Side-chain replacements in a minibinder against an XRE family transcriptional regulator

The target was an XRE family transcriptional regulator with this sequence: MESAALTPFGKEIKKRLIDINHTQAWLIEQVASVTGLYFDRSYMCKIQTGQLATPKIVQAIREILDLPEQAQDTTQPVQ

The starting binder had this sequence: QSRLELLLMEMREKKMLRIMYPHFLEIARRRGKEIAIRHLRRFARQFETPKAQELAERFVEEIKAL

Backbone model:
């Protein structure tokens, strides 16, 4: 989704993947394996642009990429 | 308070199902109904509320009827 705006979380995912030298496809596979849930590229795009924020998927991404949990932030979009 | 939490959770889960449903319809068109149903049910496993599960199965029936 080149035209959709990334959220801060979406940007963090991209930056971390670059830092650890892994592809988005790798991450999608890891998340699906760890959670047992449906996950694909379109779903990932929705996560990265904030259209979807399913808690188990978001948590798995944070754990796999070793991202900090959400900060105390009252302005964060609800999802 | 417990009742409000349940209603909010129902609303969120149903919204997530509706957001993803067009994607599963496209999978049904391109890859077949059986694959789409399997993926939709796997997507719905994360939902906790009975109302979200009810909606998911309604969507499954819609795909079967295509």
């Amino acid at each position: 989704m080149e035209s959709a705006a990334l959220t801060p979380f979406g940007k963090e995912i991209k930056k971390r993947l670059i830092d650890i030298n892994h592809t988005q496809a790798w991450l999608i596979e890891q998340v699906a394996s760890v959670t047992g849930l449906y996950f694909d590229r379109s779903y990932m795009c929705k996560i990265q642009t904030g259209q979807l924020a399913t808690p188990k998927i978001v948590q798995a991404i944070r754990e796999i990429l070793d991202l900090p949990e959400q900060a105390q932030d009252t302005t964060q979009p609800v999802q | 308070q417990s009742r409000l939490e349940l209603l909010l959770m129902e609303m969120r889960e149903k919204k997530m199902l509706r957001i993803m449903y067009p994607h599963f319809l496209e999978i049904a068109r391109r890859r077949g109904k059986e694959i789409a149903i399997r993926h939709l049910r796997r997507f719905a496993r994360q939902f906790e509320t009975p109302k979200a599960q009810e909606l998911a199965e309604r969507f499954v029936e819609e795909i079967k009827a295509l």

All structures and outcomes below were predicted computationally, and none was tested by experiment.

In round 1, the binder replacements H39I and Q46L were predicted to weaken binding greatly. H39 had rested against target Y38, while Q46 had touched target L37 and T54 and hydrogen-bonded to target Y43. The variant could not be placed reliably on the target. Leucine cannot form that hydrogen bond, but either replacement could have been responsible.

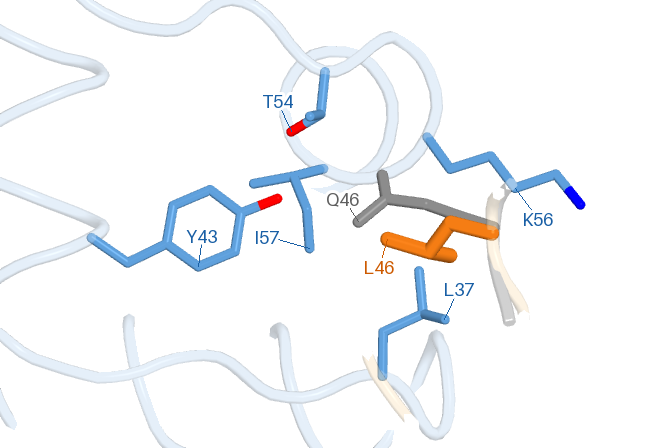
Q46L is overlaid on the earlier design's pose near target L37, Y43 and T54, with the old side chain gray, the new one orange and target residues blue. The close-ups each come from a single predicted structure, whose polar contacts are dashed; the text counts only contacts that most of the models share.

Round 2 applied I19Y and R42V to the starting design, and predicted affinity was much lower. Binder I19 had lain against target K46 and L52, and binder R42 along target G36, L37 and Y38. No dependable complex emerged. Tyrosine may have crowded the first site, or the short, branched valine may have failed to reach the second.

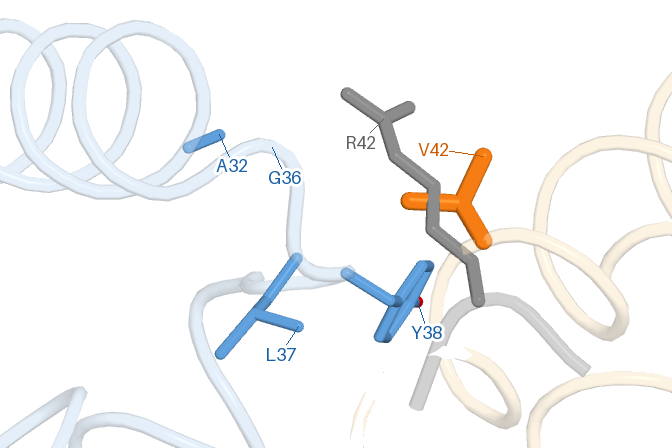
R42V is shown with target G36, L37 and Y38.

Round 3 combined R29K with R42Q and was computed to be favorable, making this variant the working design. Binder position 29 had no consistent target contact before or after. Q42 kept the contacts with target L37 and Y38 and added a hydrogen bond to the backbone of target G36, while binder F47 gained contact with target T54. An amide suits an exposed loop backbone, so R42Q was the likelier contributor, although it was not tested alone.

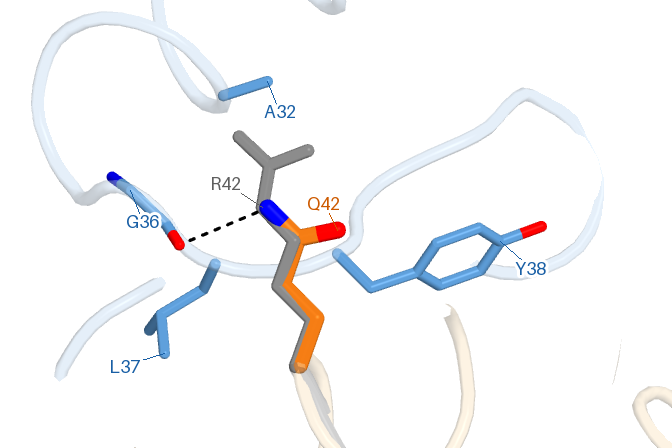
R42Q is shown with target G36, L37 and Y38.

With F24I and H39T, the round 4 variant was far inferior to the working design by the score. Both original binder rings had touched target Y38, and without them the binding arrangement was uncertain. Smaller, branched side chains probably covered the tyrosine less well.

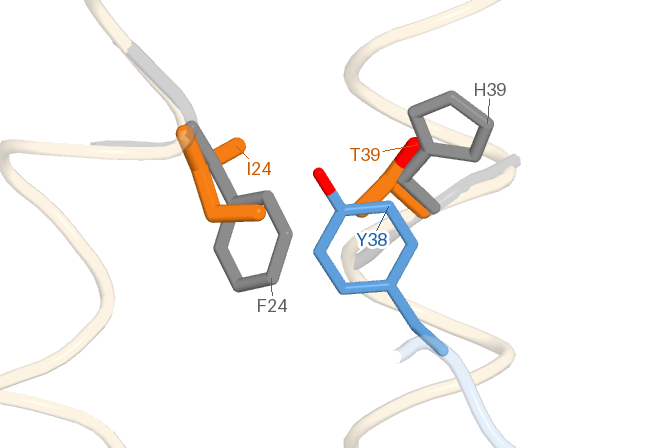
F24I and H39T are overlaid on the earlier design's pose beside target Y38.

Round 5 tested F43Y alone, and the variant was predicted to bind much more weakly. Binder F43 had packed against target Y43, but the new contacts could not be assigned with confidence. Because tyrosine adds only a hydroxyl, the result suggested little tolerance for extra length or polarity here.

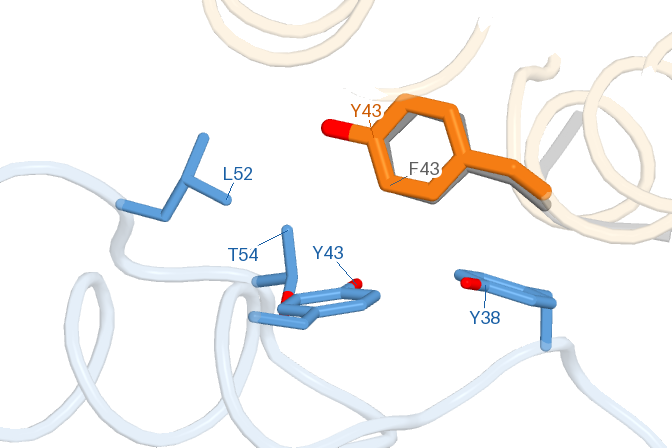
F43Y is shown with target Y38, Y43, L52 and T54.

In round 6, L8E and I27W gave higher predicted affinity, and both entered the working design. Binder position 8 made no stable target contact in either form. I27 had only grazed target Y38, whereas W27 hydrogen-bonded to it, and binder M20 and H23 now packed against the same tyrosine. The long indole and its NH donor plausibly helped enclose Y38, though a contribution from L8E could not be excluded.

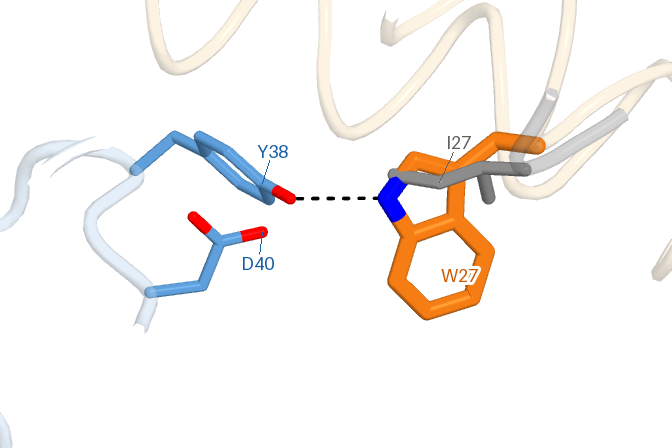
I27W is shown with target Y38 and D40.

Round 7 introduced W27N and Q46H, a pair computed to be strongly unfavorable. The original binder residues had hydrogen-bonded to target Y38 and Y43, respectively, and the variant had no well-defined placement. Asparagine and histidine can also form hydrogen bonds, so reach and geometry may have mattered more than polarity alone.

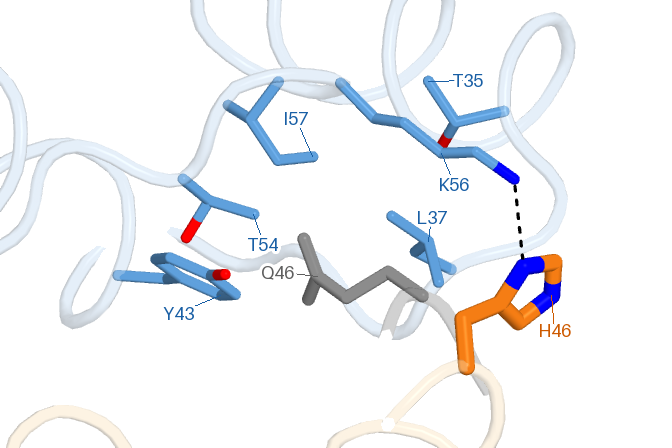
Q46H is shown with target L37, Y43 and T54.

Predicted affinity fell sharply with F43L and F47H in round 8. Binder F43 had contacted target Y43, and F47, in a binder loop, had touched target T54. No trustworthy complex was obtained. Losing the ring at position 43 or adding polarity at position 47 could have loosened this packing.

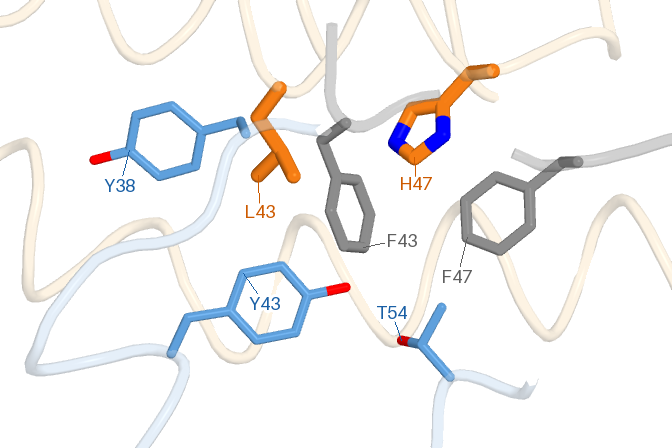
F43L and F47H are shown with target Y38, Y43 and T54.

Round 9 paired H23F with F43L, and the variant was predicted to bind far more weakly. Binder H23 had hydrogen-bonded to target Y38 and D40, which a phenylalanine side chain cannot do, and F43L again removed the ring beside target Y43. The new contacts were unresolved. Since F43L also appeared in round 8, the loss could not be assigned to H23F.

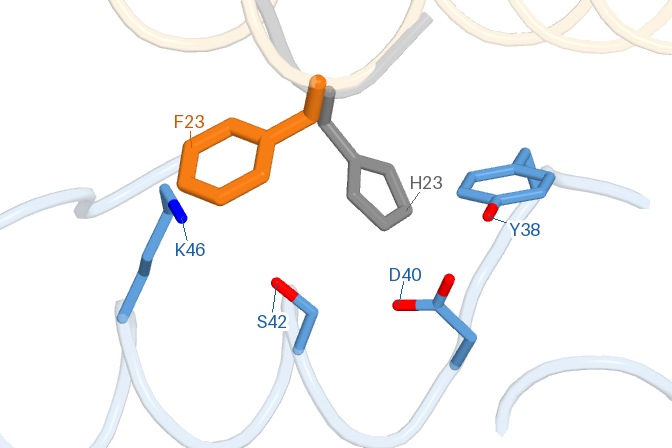
H23F is overlaid on the earlier design's pose near target Y38, D40 and S42.

In round 10, F43R and Q46K proved far inferior by the score. Both original binder residues had engaged target Y43, one by packing and one by a hydrogen bond. The variant found no convincing position on the target, perhaps because two positive charges were costly to bury near target L37 and Y43.

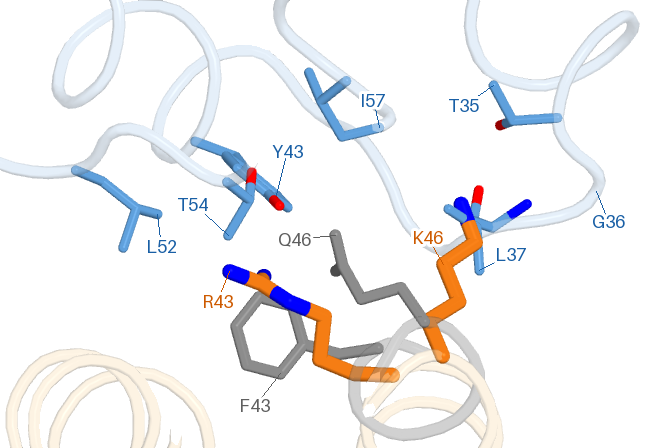
Q46K and F43R are overlaid on the earlier design's pose near target L37, Y43 and T54.

Round 11 made the single replacement M16D, which was predicted to bind more tightly and was kept in the working design. Binder D16 touched target L52 and T54 as methionine had, while binder F47 lost its contact with T54. These contacts did not explain the gain.

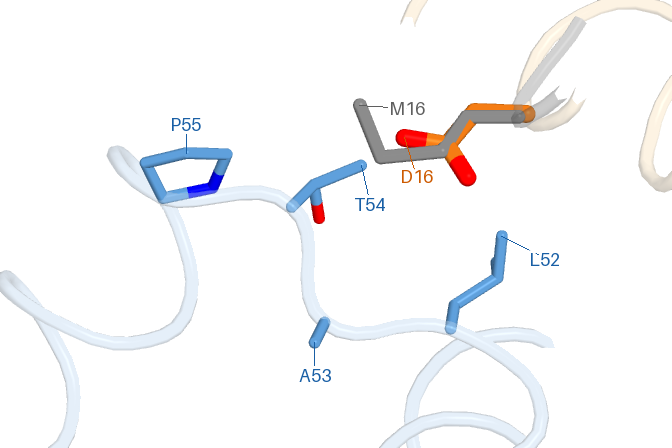
M16D is shown with target L52, A53, T54 and P55.

Q46Y, tested alone in round 12, was computed to be highly unfavorable. Binder Q46 had fitted against target L37 and T54 while hydrogen-bonding to target Y43, and the variant could not be positioned reliably. A bulky, rigid ring probably could not reproduce the amide's fit.

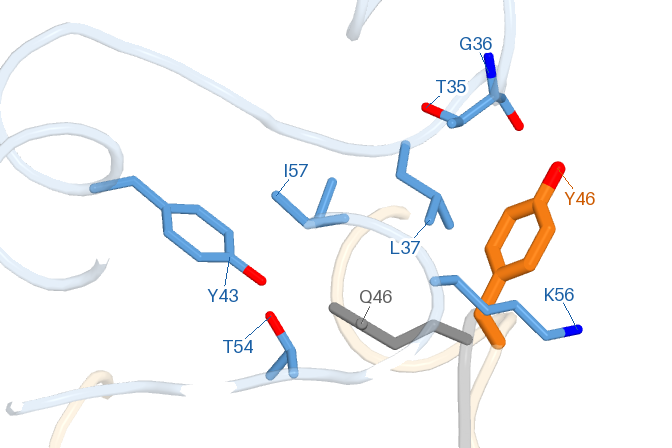
Q46Y is overlaid on the earlier design's pose near target L37, Y43 and T54.

For F24D and Q46M in round 13, predicted affinity was much lower. The first put a charge where a binder ring had met target Y38, and the second removed the amide that had bonded to target Y43. Either could have disrupted the interface, which was too uncertain to describe.

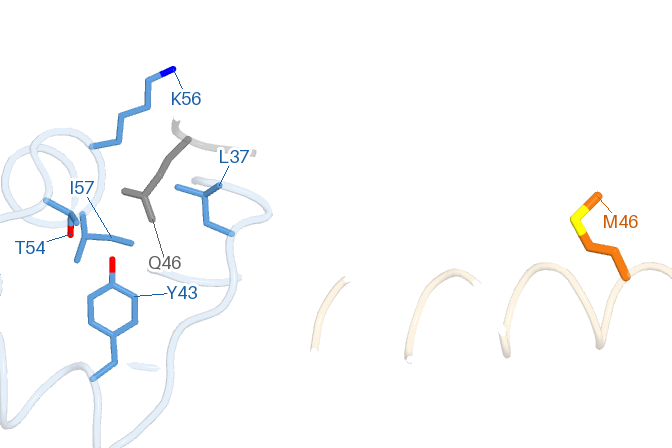
Q46M is overlaid on the earlier design's pose near target L37, Y43 and T54.

Round 14 repeated F43Y in the updated working design, and predicted binding was again much weaker. This time a complex was defined, with the new tyrosine against target Y38 and Y43, and binder H23 touching target S42. However, binder D16 lost contact with target T54, binder M20 with target Y38, and binder Q42 no longer hydrogen-bonded to target G36. Accommodating the hydroxyl appeared to shift the wider interface.

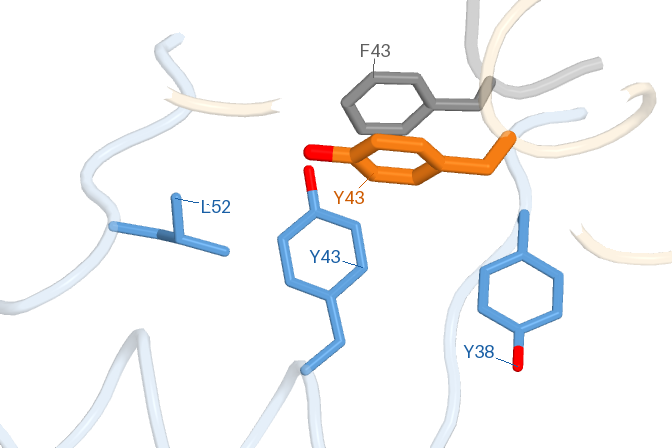
F43Y is shown with target Y38, Y43 and L52.

The round 15 pair, D16N and M20F, was far inferior by the score. Binder N16 retained the contacts with target L52 and T54. F20 kept methionine's contacts with target Y38, Y43 and K46, but both it and binder I19 lost target L52. A rigid ring may have fitted this surface less well than flexible methionine, although removing the charge at position 16 could also have mattered.

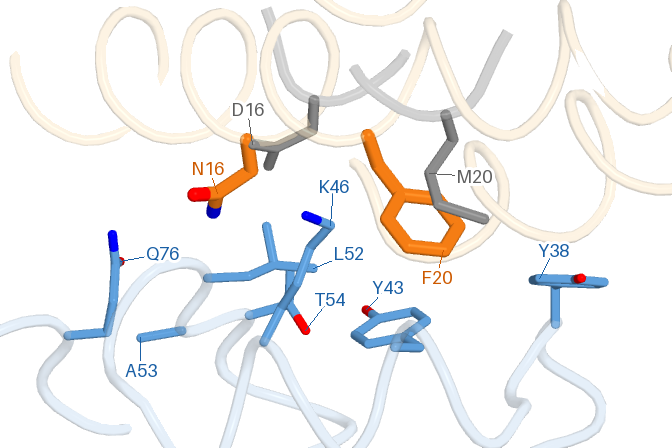
M20F and D16N are shown with target Y38, Y43, K46, L52 and T54.

In round 16, I19R left predicted affinity essentially unchanged and was not adopted. Arginine touched target K46 and L52 just as isoleucine had, suggesting that its aliphatic stem could supply similar packing.

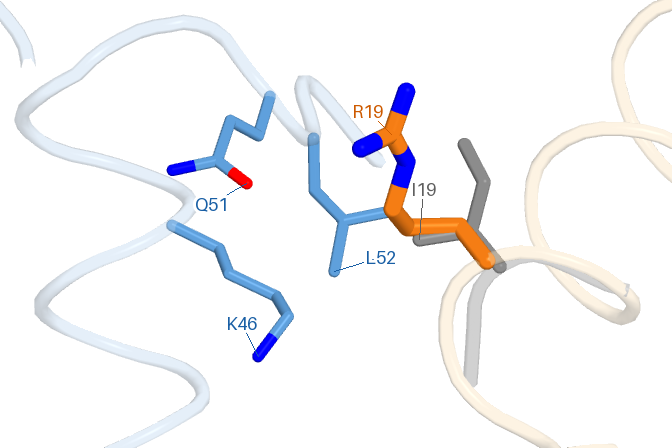
I19R is shown with target K46, Q51 and L52.

The best design was that of round 11, which carried L8E, M16D, I27W, R29K and R42Q. It had a confidently modelled interface and was predicted to bind much more tightly than the starting binder. Its sequence was: QSRLELLEMEMREKKDLRIMYPHFLEWAKRRGKEIAIRHLRQFARQFETPKAQELAERFVEEIKAL

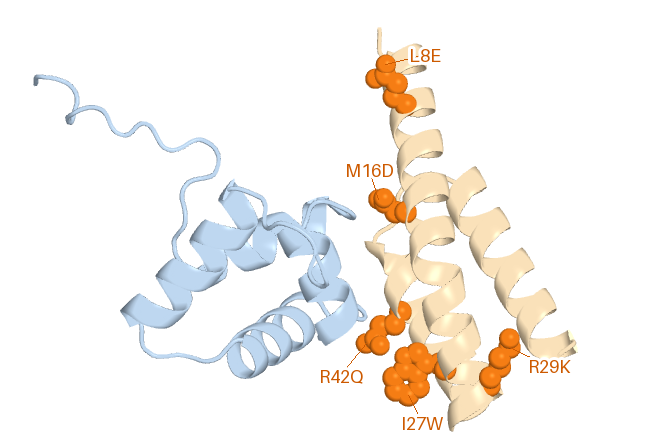
The whole final complex is shown with the target pale blue, the binder pale orange and side chains that differ from the start as orange spheres.

Overall, the predictions favored a binder that surrounded target Y38 and Y43. Around Y38, this meant rings at binder H23, F24, W27 and H39, with hydrogen bonds from W27 and H23, the latter also reaching target D40. Target Y43 was best served by phenylalanine at binder position 43 and glutamine at 46, while flexible binder M20 spanned both tyrosines and target K46 and L52. The favored design also had glutamine at position 42, bonded to the target loop backbone, and aspartate at 16, whereas position 19 accepted isoleucine or arginine. The clearest replacements to avoid were F43Y and Q46Y, each unfavorable alone. Paired replacements argued, less directly, against shrinking the rings around target Y38, placing a ring at binder position 20, or making the other changes tried at binder positions 43 and 46.